# Side-chain replacements in a nanobody against a DUF3006 protein

The target is a DUF3006 domain-containing protein from Tissierellia.

Target sequence: MRGIIDRFEGNKVLLEVGKEGILIFDKELFPKNVKEGDVVEYIDGSFVVDEKETKERNQYINNLFKSLIDKEK

Starting nanobody, numbered sequentially along the chain: QVQLQESGGGLVQAGGSLRLSCAASGRTSGIVGMGWFRQAPGKEREFVAAVNWIDGITYYADSVKGRFTISRDNAKNTVFLQMNSLKPEDTAVYYCAGLVLLSRLDPRRYRLYWGKGTQVTVSS

In silico complex, binder last:
């Protein structure tokens, strides 16, 4: 199972997962210091961060942010 | 839906200071950046300042660098614009803008939301 962290509500992580939409998991199933936008995969009983895909997606969003600043002047 | 509400505008003497606030409400979890634009009468809207919520990097128009500071609160739903050393040229309606992803799975699906604006008037 792969998804992207959408938000946190108390001790819960809300994970955006393809066609299933938002799924809810206990925060203790995740590494410490996970953030909104982190790409995670369920492996061997817990979630791990896909650092490569997380970095690639964040770079894309950063470039979008910069392009919209330039476009809106 | 995201709603943006500005506050803190008003009338101030040249050289004075104002602090603008923008509070986001609604589906705020998709916000990846917020910022400020301004529009003076008879001019095009122009960029003022923005903060990227992913890396925390701030951006400023050259005309305001060193005088204005953008920041956000710890709850990530409010941004502030501290405006110091105000000049008559800073007179404008100031608009808050928020960049919102409609889906984290596909960041090409985004929307830019705008507040209604708050008037800042700097008298000489």
């Amino acid at each position: 199972m792969r998804g992207i962290i959408d938000r946190f509500e108390g001790n819960k992580v809300l994970l955006e997962v393809g066609k299933e939409g938002i799924l809810i998991f206990d925060k203790e199933l995740f590494p410490k210091n996970v953030k909104e936008g982190d790409v995670v995969e369920y492996i061997d009983g817990s979630f791990v961060v896909d650092e490569k895909e997380t970095k690639e997606r964040n770079q894309y969003i950063n470039n979008l942010f910069k392009s919209l600043i330039d476009k809106e002047k | 839906q995201v709603q943006l509400q500005e506050s803190g505008g008003g009338l101030v003497q040249a050289g004075g200071s104002l602090r603008l606030s923008c509070a986001a409400s609604g589906r705020t979890s998709g916000i990846v950046g917020m910022g400020w634009f301004r529009q003076a009468p008879g001019k095009e809207r122009e960029f003022v300042a923005a903060v990227n919520w992913i890396d925390g990097i701030t951006y400023y128009a050259d005309s305001v660098k060193g005088r204005f500071t953008i920041s956000r609160d710890n709850a990530k739903n409010t941004v502030f614009l501290q405006m110091n050393s105000l000049k008559p040229e800073d007179t404008a309606v100031y608009y808050c803008a928020g960049l919102v992803l409609l889906s984290r799975l596909d960041p090409r699906r985004y929307r830019l939301y705008w507040g209604k604006g708050t008037q800042v008037t700097v008298s000489s």

All structures and binding effects here come from computation, not measurement.

Trial 1. M34L+D55A+Y59L alters the starting binder, our first parent, where M34 grazes target F65, D55 hydrogen-bonds to target N62, and Y59 rests on target F65, K66 and I69. The replacements are expected to leave affinity intact, and the parent stays. L34 still grazes F65, A55 loses the bond, and L59 only brushes K66 and I69. These contacts may be dispensable, or offset by new packing of binder W114 on target E72.

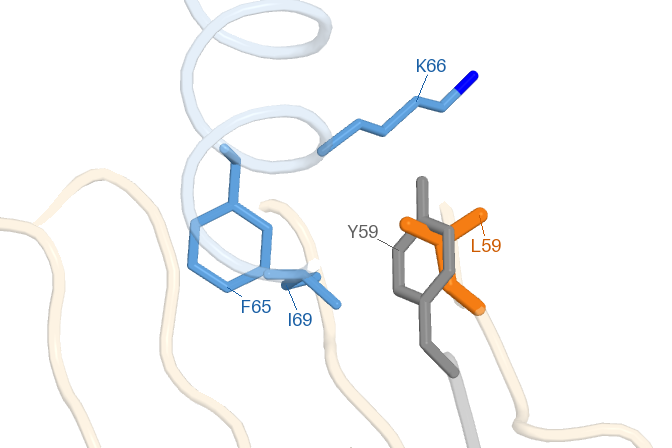
Y59L beside target F65, K66 and I69, with the old side chain gray, the new one orange and target residues blue. The close-ups each come from a single predicted structure, whose polar contacts are dashed; only those that persist from model to model count as bonds in the text.

Trial 2. L99D+L101F replaces two CDR3 leucines, the first lying against target F65 and L68, the second against I61. The variant is predicted to bind far worse and is dropped. No reliable pose emerges. Burying a carboxylate against a hydrophobic helix face is a plausible cost, though F101 could also contribute.

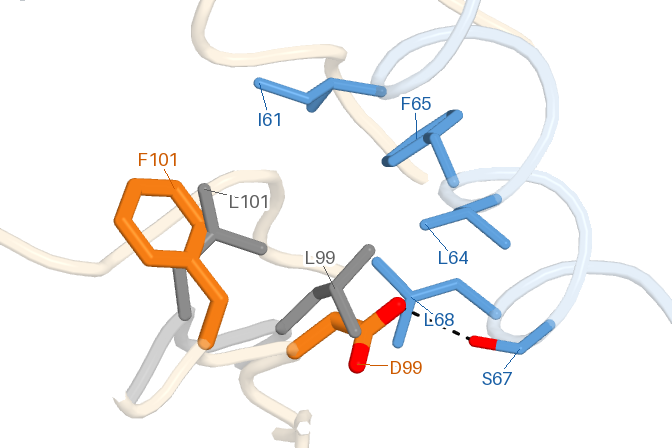
L99D+L101F with target I61, L64, F65, S67 and L68.

Trial 3. R27K changes a CDR1 residue with no lasting target contact. Predicted recognition is intact, and the parent is retained. K27 is equally uninvolved and keeps the positive charge, which likely explains the indifference.

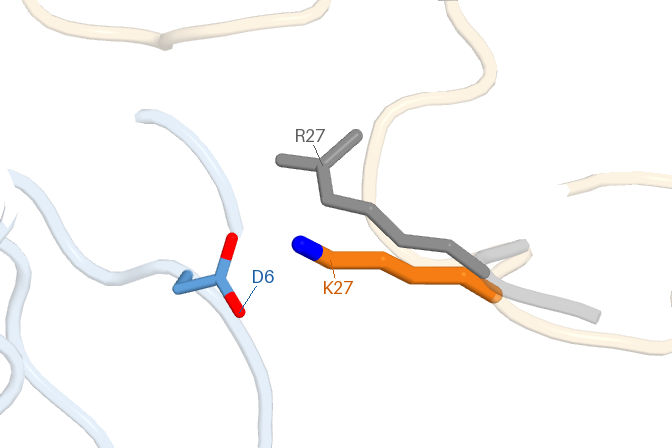
R27K with target D6.

Trial 4. In L99D+P107W+Y110I, the original residues cover one target helix: L99 meets F65 and L68, P107 meets Y60, and Y110 meets L64 and L68. This is expected to be a far poorer binder than the parent and is set aside. The model cannot place it confidently. A second large drop involving D99 casts suspicion on that charge, but losing a rigid proline or a broad tyrosine could also matter.

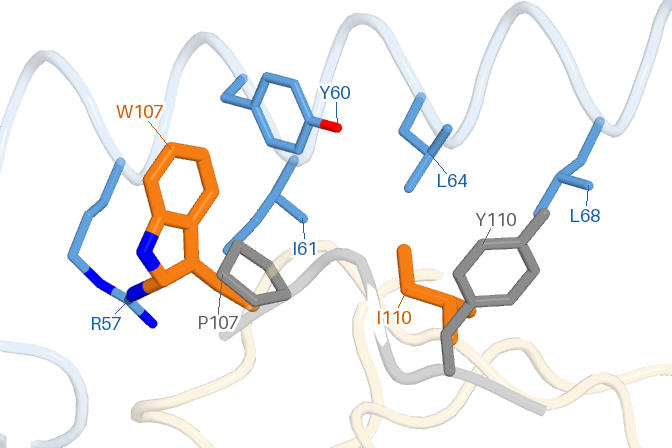
P107W+Y110I with target R57, Y60, I61, L64 and L68.

Trial 5. Y59G+S103H+L112P replaces the tyrosine on target F65, K66 and I69, a serine hydrogen-bonded to target E16, and a leucine against target E72. Predicted affinity decreases, so the parent stands. The pose is uncertain. Glycine removes packing surface, histidine adds bulk and proline restricts the backbone, and any could be responsible.

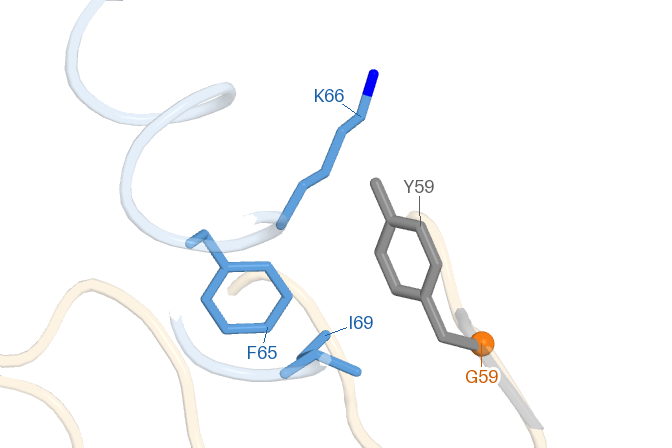
Y59G, laid onto the parent's pose, with target F65, K66 and I69.

Trial 6. D55G+L101V acts on the binder's hydrogen bond to target N62 and its packing on I61. The pair has a neutral influence on predicted binding and is not adopted. Neither smaller residue keeps a steady contact. Together with trial 1, this suggests that the D55 bond adds little.

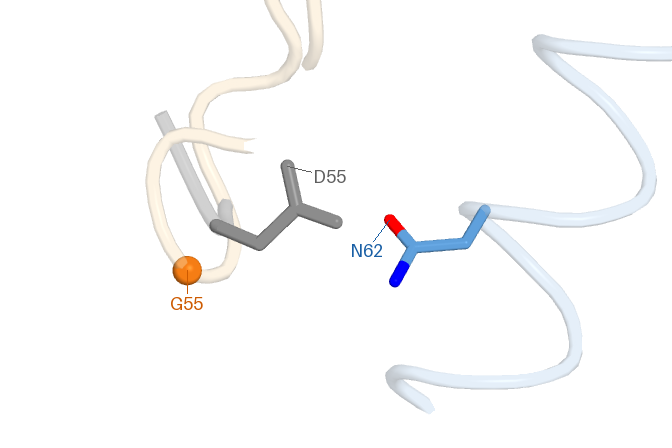
D55G with target N62.

Trial 7. G33N+L99F+L101E changes a glycine that skims target F65, along with the leucines on F65 and L68 and on I61. The combination is expected to lower affinity and is discarded. Without a trustworthy pose, we can only guess that added bulk, or a charge near target I61, disturbs the fit.

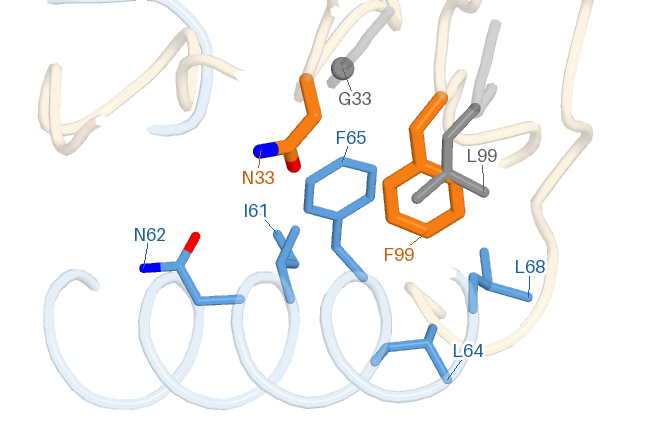
L99F+G33N with target I61, N62, L64, F65 and L68.

Trial 8. S29H+R104Y involves a polar region. Binder S29 hydrogen-bonds to target D6 and touches R7. Binder R104 forms salt bridges with target D6 and E36, packs on I4 and D6, and bonds to the I5 and D6 backbone. The variant is predicted to bind better and becomes the parent. H29 keeps only the R7 contact. Y104 packs on target I4, E36 and G37, hydrogen-bonds to E36, and preserves this position's backbone bonds to E16 and R57. The binder's G30 backbone also gains a bond to E36. A ring with a polar tip may suit this site better than a charge, although H29 may share the credit.

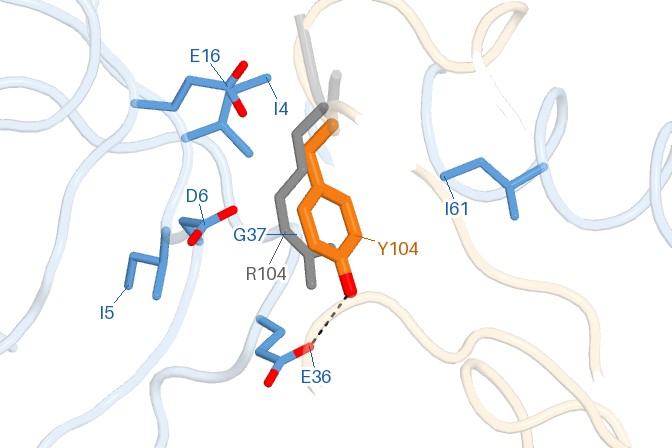
R104Y with target I4, I5, D6, E16, E36, G37 and I61.

Trial 9. L99F alone replaces the leucine on target F65 and L68. Predicted recognition is better, and F99 is carried forward. The ring keeps both contacts and reaches target L64, while binder P107 gains I61. It probably fills the hydrophobic surface more completely. Trial 7's loss therefore more likely came from G33N or L101E, though that parent differed.

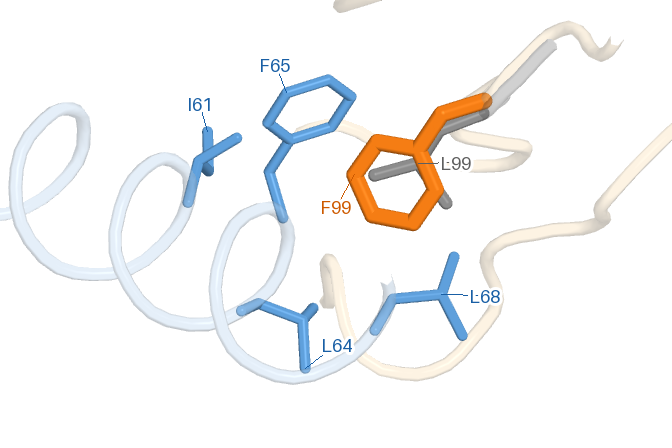
L99F with target I61, L64, F65 and L68.

Trial 10. G33A+D55L enlarges the glycine near target F65 and replaces the aspartate bonded to N62. The result is predicted to be on par with the parent, which remains. A33 packs on F65 and L55 on target N58 and N62, but binder Y110 loses L64. Gains and losses may cancel, and position 55 again looks permissive.

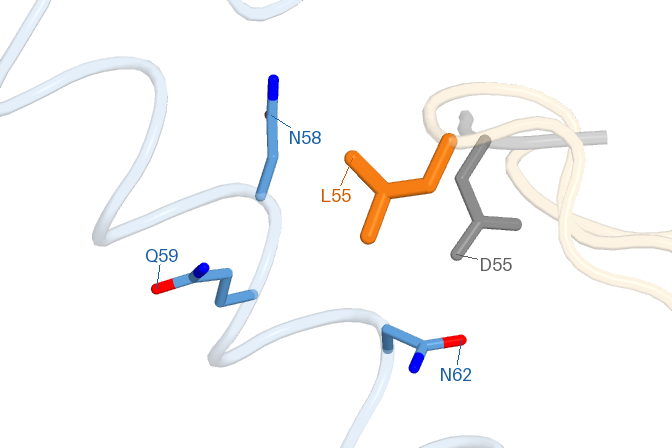
D55L with target N58, Q59 and N62.

Trial 11. F99N+S103G replaces the ring on target L64, F65 and L68 and the serine bonded to E16. Predicted affinity falls sharply, and both replacements are rejected. No convincing pose is found. As with aspartate, a small polar residue at 99 probably suits this greasy patch poorly, although G103 may also loosen the loop.

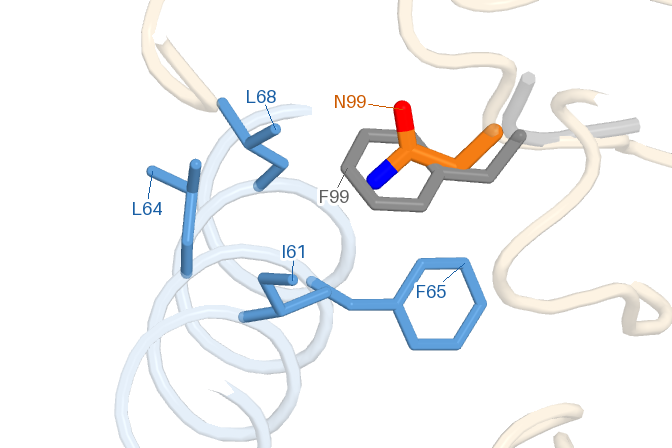
F99N with target I61, L64, F65 and L68.

Trial 12. Y104V+L112R changes the tyrosine on target I4, E36 and G37 and the leucine now touching L68 and E72. The pair strongly disfavors binding in the model and is not kept. V104 touches I4 and E16 but loses E36, G37 and its backbone bond to E16. Binder L105 loses its backbone bond to target R57. R112 trades its packing for a salt bridge with E72, which apparently cannot compensate for a less securely held CDR3.

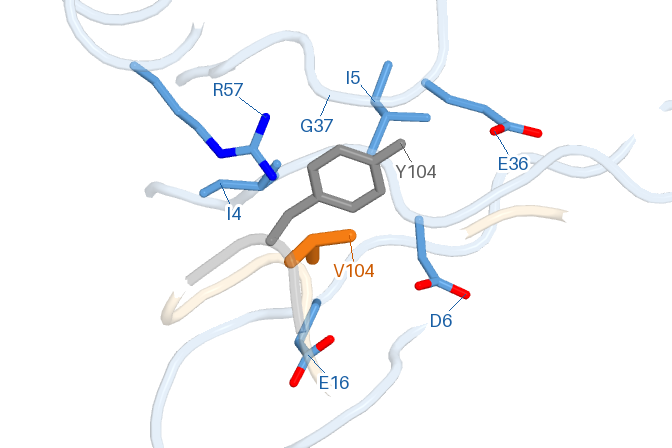
Y104V with target I4, I5, D6, E16, E36, G37 and R57.

Trial 13. H29K+G30D alters the histidine against target R7 and the glycine whose backbone bonds to E36. It is expected to lower affinity greatly, leaving the parent in place. The pose is unresolved, but repulsion is plausible: lysine would lie near the target's arginine, and aspartate near its glutamate.

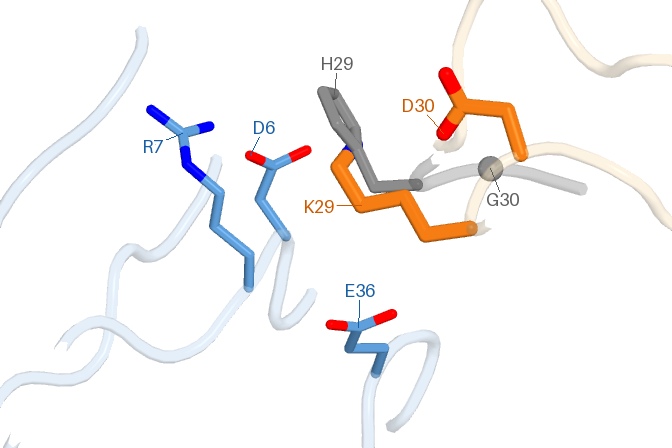
H29K+G30D with target D6, R7 and E36.

Trial 14. S103T+L105R replaces the serine bonded to target E16 and a leucine that packs on I4, E16 and G18, its backbone bonded to R57. The variant is predicted to bind the target better and is the new parent. T103 hardly reaches E16. R105 keeps the R57 bond, adds a backbone bond and a salt bridge to E16, and packs on E16, K19 and E20. It also hydrogen-bonds to the target backbone at V17, G18, K19 and G21. Arginine's several donors seem well matched to this loop, though T103's share is untested.

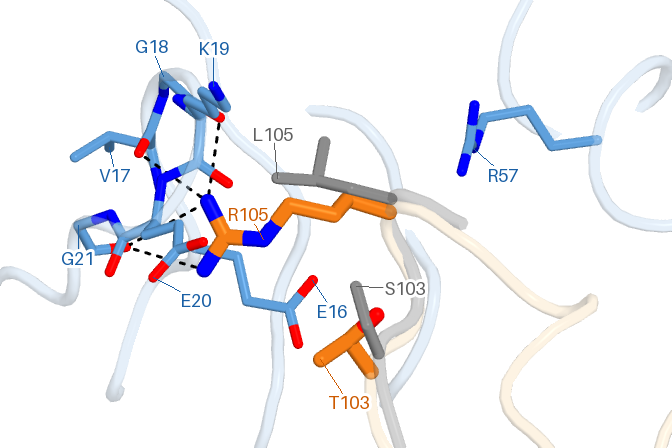
L105R+S103T with target E16, V17, G18, K19, E20, G21 and R57.

Trial 15. G33P+R108T changes the glycine near target F65 and an arginine now lying against Y60. Predicted recognition is much poorer, so the parent holds. P33 packs on F65, while T108 only grazes Y60 and L64. Binder A50 loses target I69, and binder Y59 gains a bond to N62. Proline strain or the shorter reach at 108 may be involved, but the contacts hardly explain so large a drop.

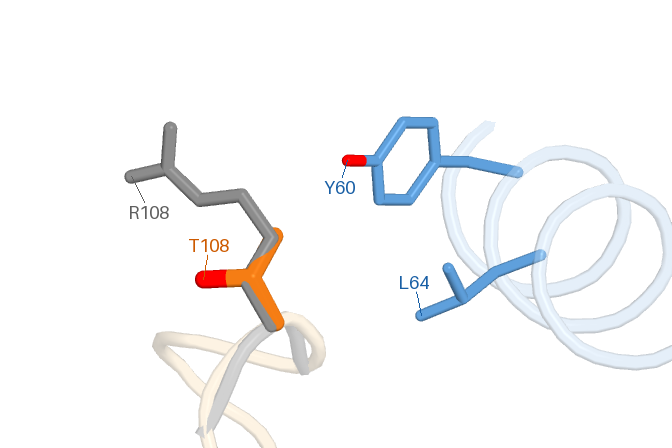
R108T with target Y60 and L64.

Trial 16. In N52T+W53L+D106N, binder N52 hydrogen-bonds to target N62 and touches F65, W53 has no stable contact, and D106 brushes target R57. This is expected to be a better binder than the parent, and all three replacements are kept. T52 packs on N62 and F65 without the bond, while L53 and N106 engage no more than their predecessors. Binder Y59 and R108 lose their packing on target F65 and Y60, respectively. The contacts do not account for the gain.

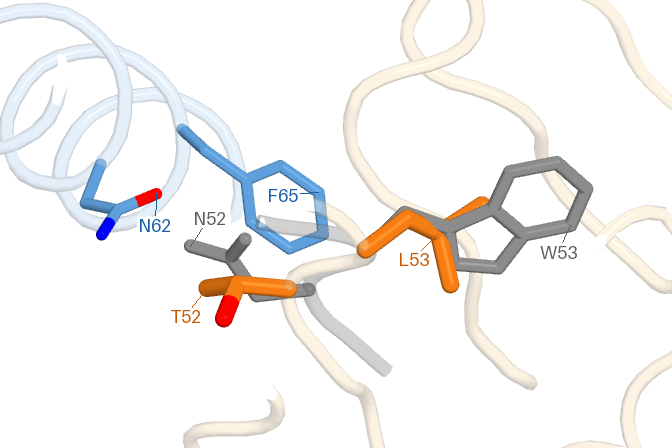
N52T+W53L with target N62 and F65.

The best design overall carries S29H+N52T+W53L+L99F+S103T+R104Y+L105R+D106N. It has a confidently modelled interface and is predicted to bind far better than the start.

Final sequence: QVQLQESGGGLVQAGGSLRLSCAASGRTHGIVGMGWFRQAPGKEREFVAAVTLIDGITYYADSVKGRFTISRDNAKNTVFLQMNSLKPEDTAVYYCAGFVLLTYRNPRRYRLYWGKGTQVTVSS

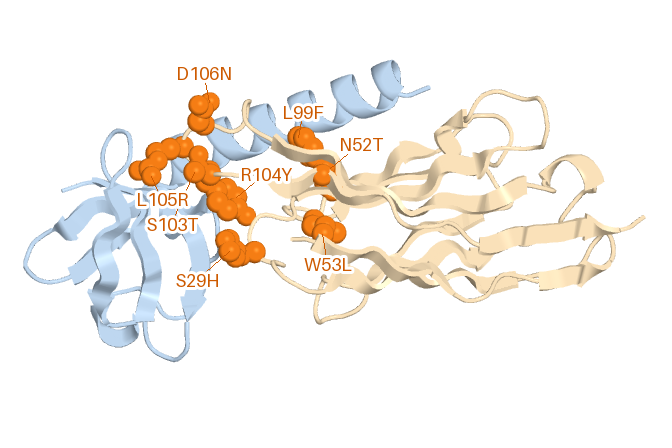
The final complex, with the target pale blue, the binder pale orange and side chains that differ from the start as orange spheres.

The predictions favor hydrophobic cover for the target helix spanning Y60 to I69. The clearest evidence is for phenylalanine at binder position 99, against target L64, F65 and L68. Binder P107, Y110 and L112 extend that cover, with V32, F47 and A50 alongside, while R108 hydrogen-bonds to target Y60.

Around the target's strands and loops, the predictions favor long side chains that both pack and hydrogen-bond: tyrosine at binder 104 for target I4, E36 and G37, and arginine at 105 for the E16 to G21 stretch. Both arrived with other replacements, so their individual worth is inferred. Binder position 55 tolerates varied residues, and conservative changes at 27, 34 and 101 appear harmless.

The choices to avoid, all seen only in combinations, are small polar or acidic residues at 99, a short side chain at 104, charges at 29 and 30 that match their target neighbors, and proline at 33 paired with threonine at 108.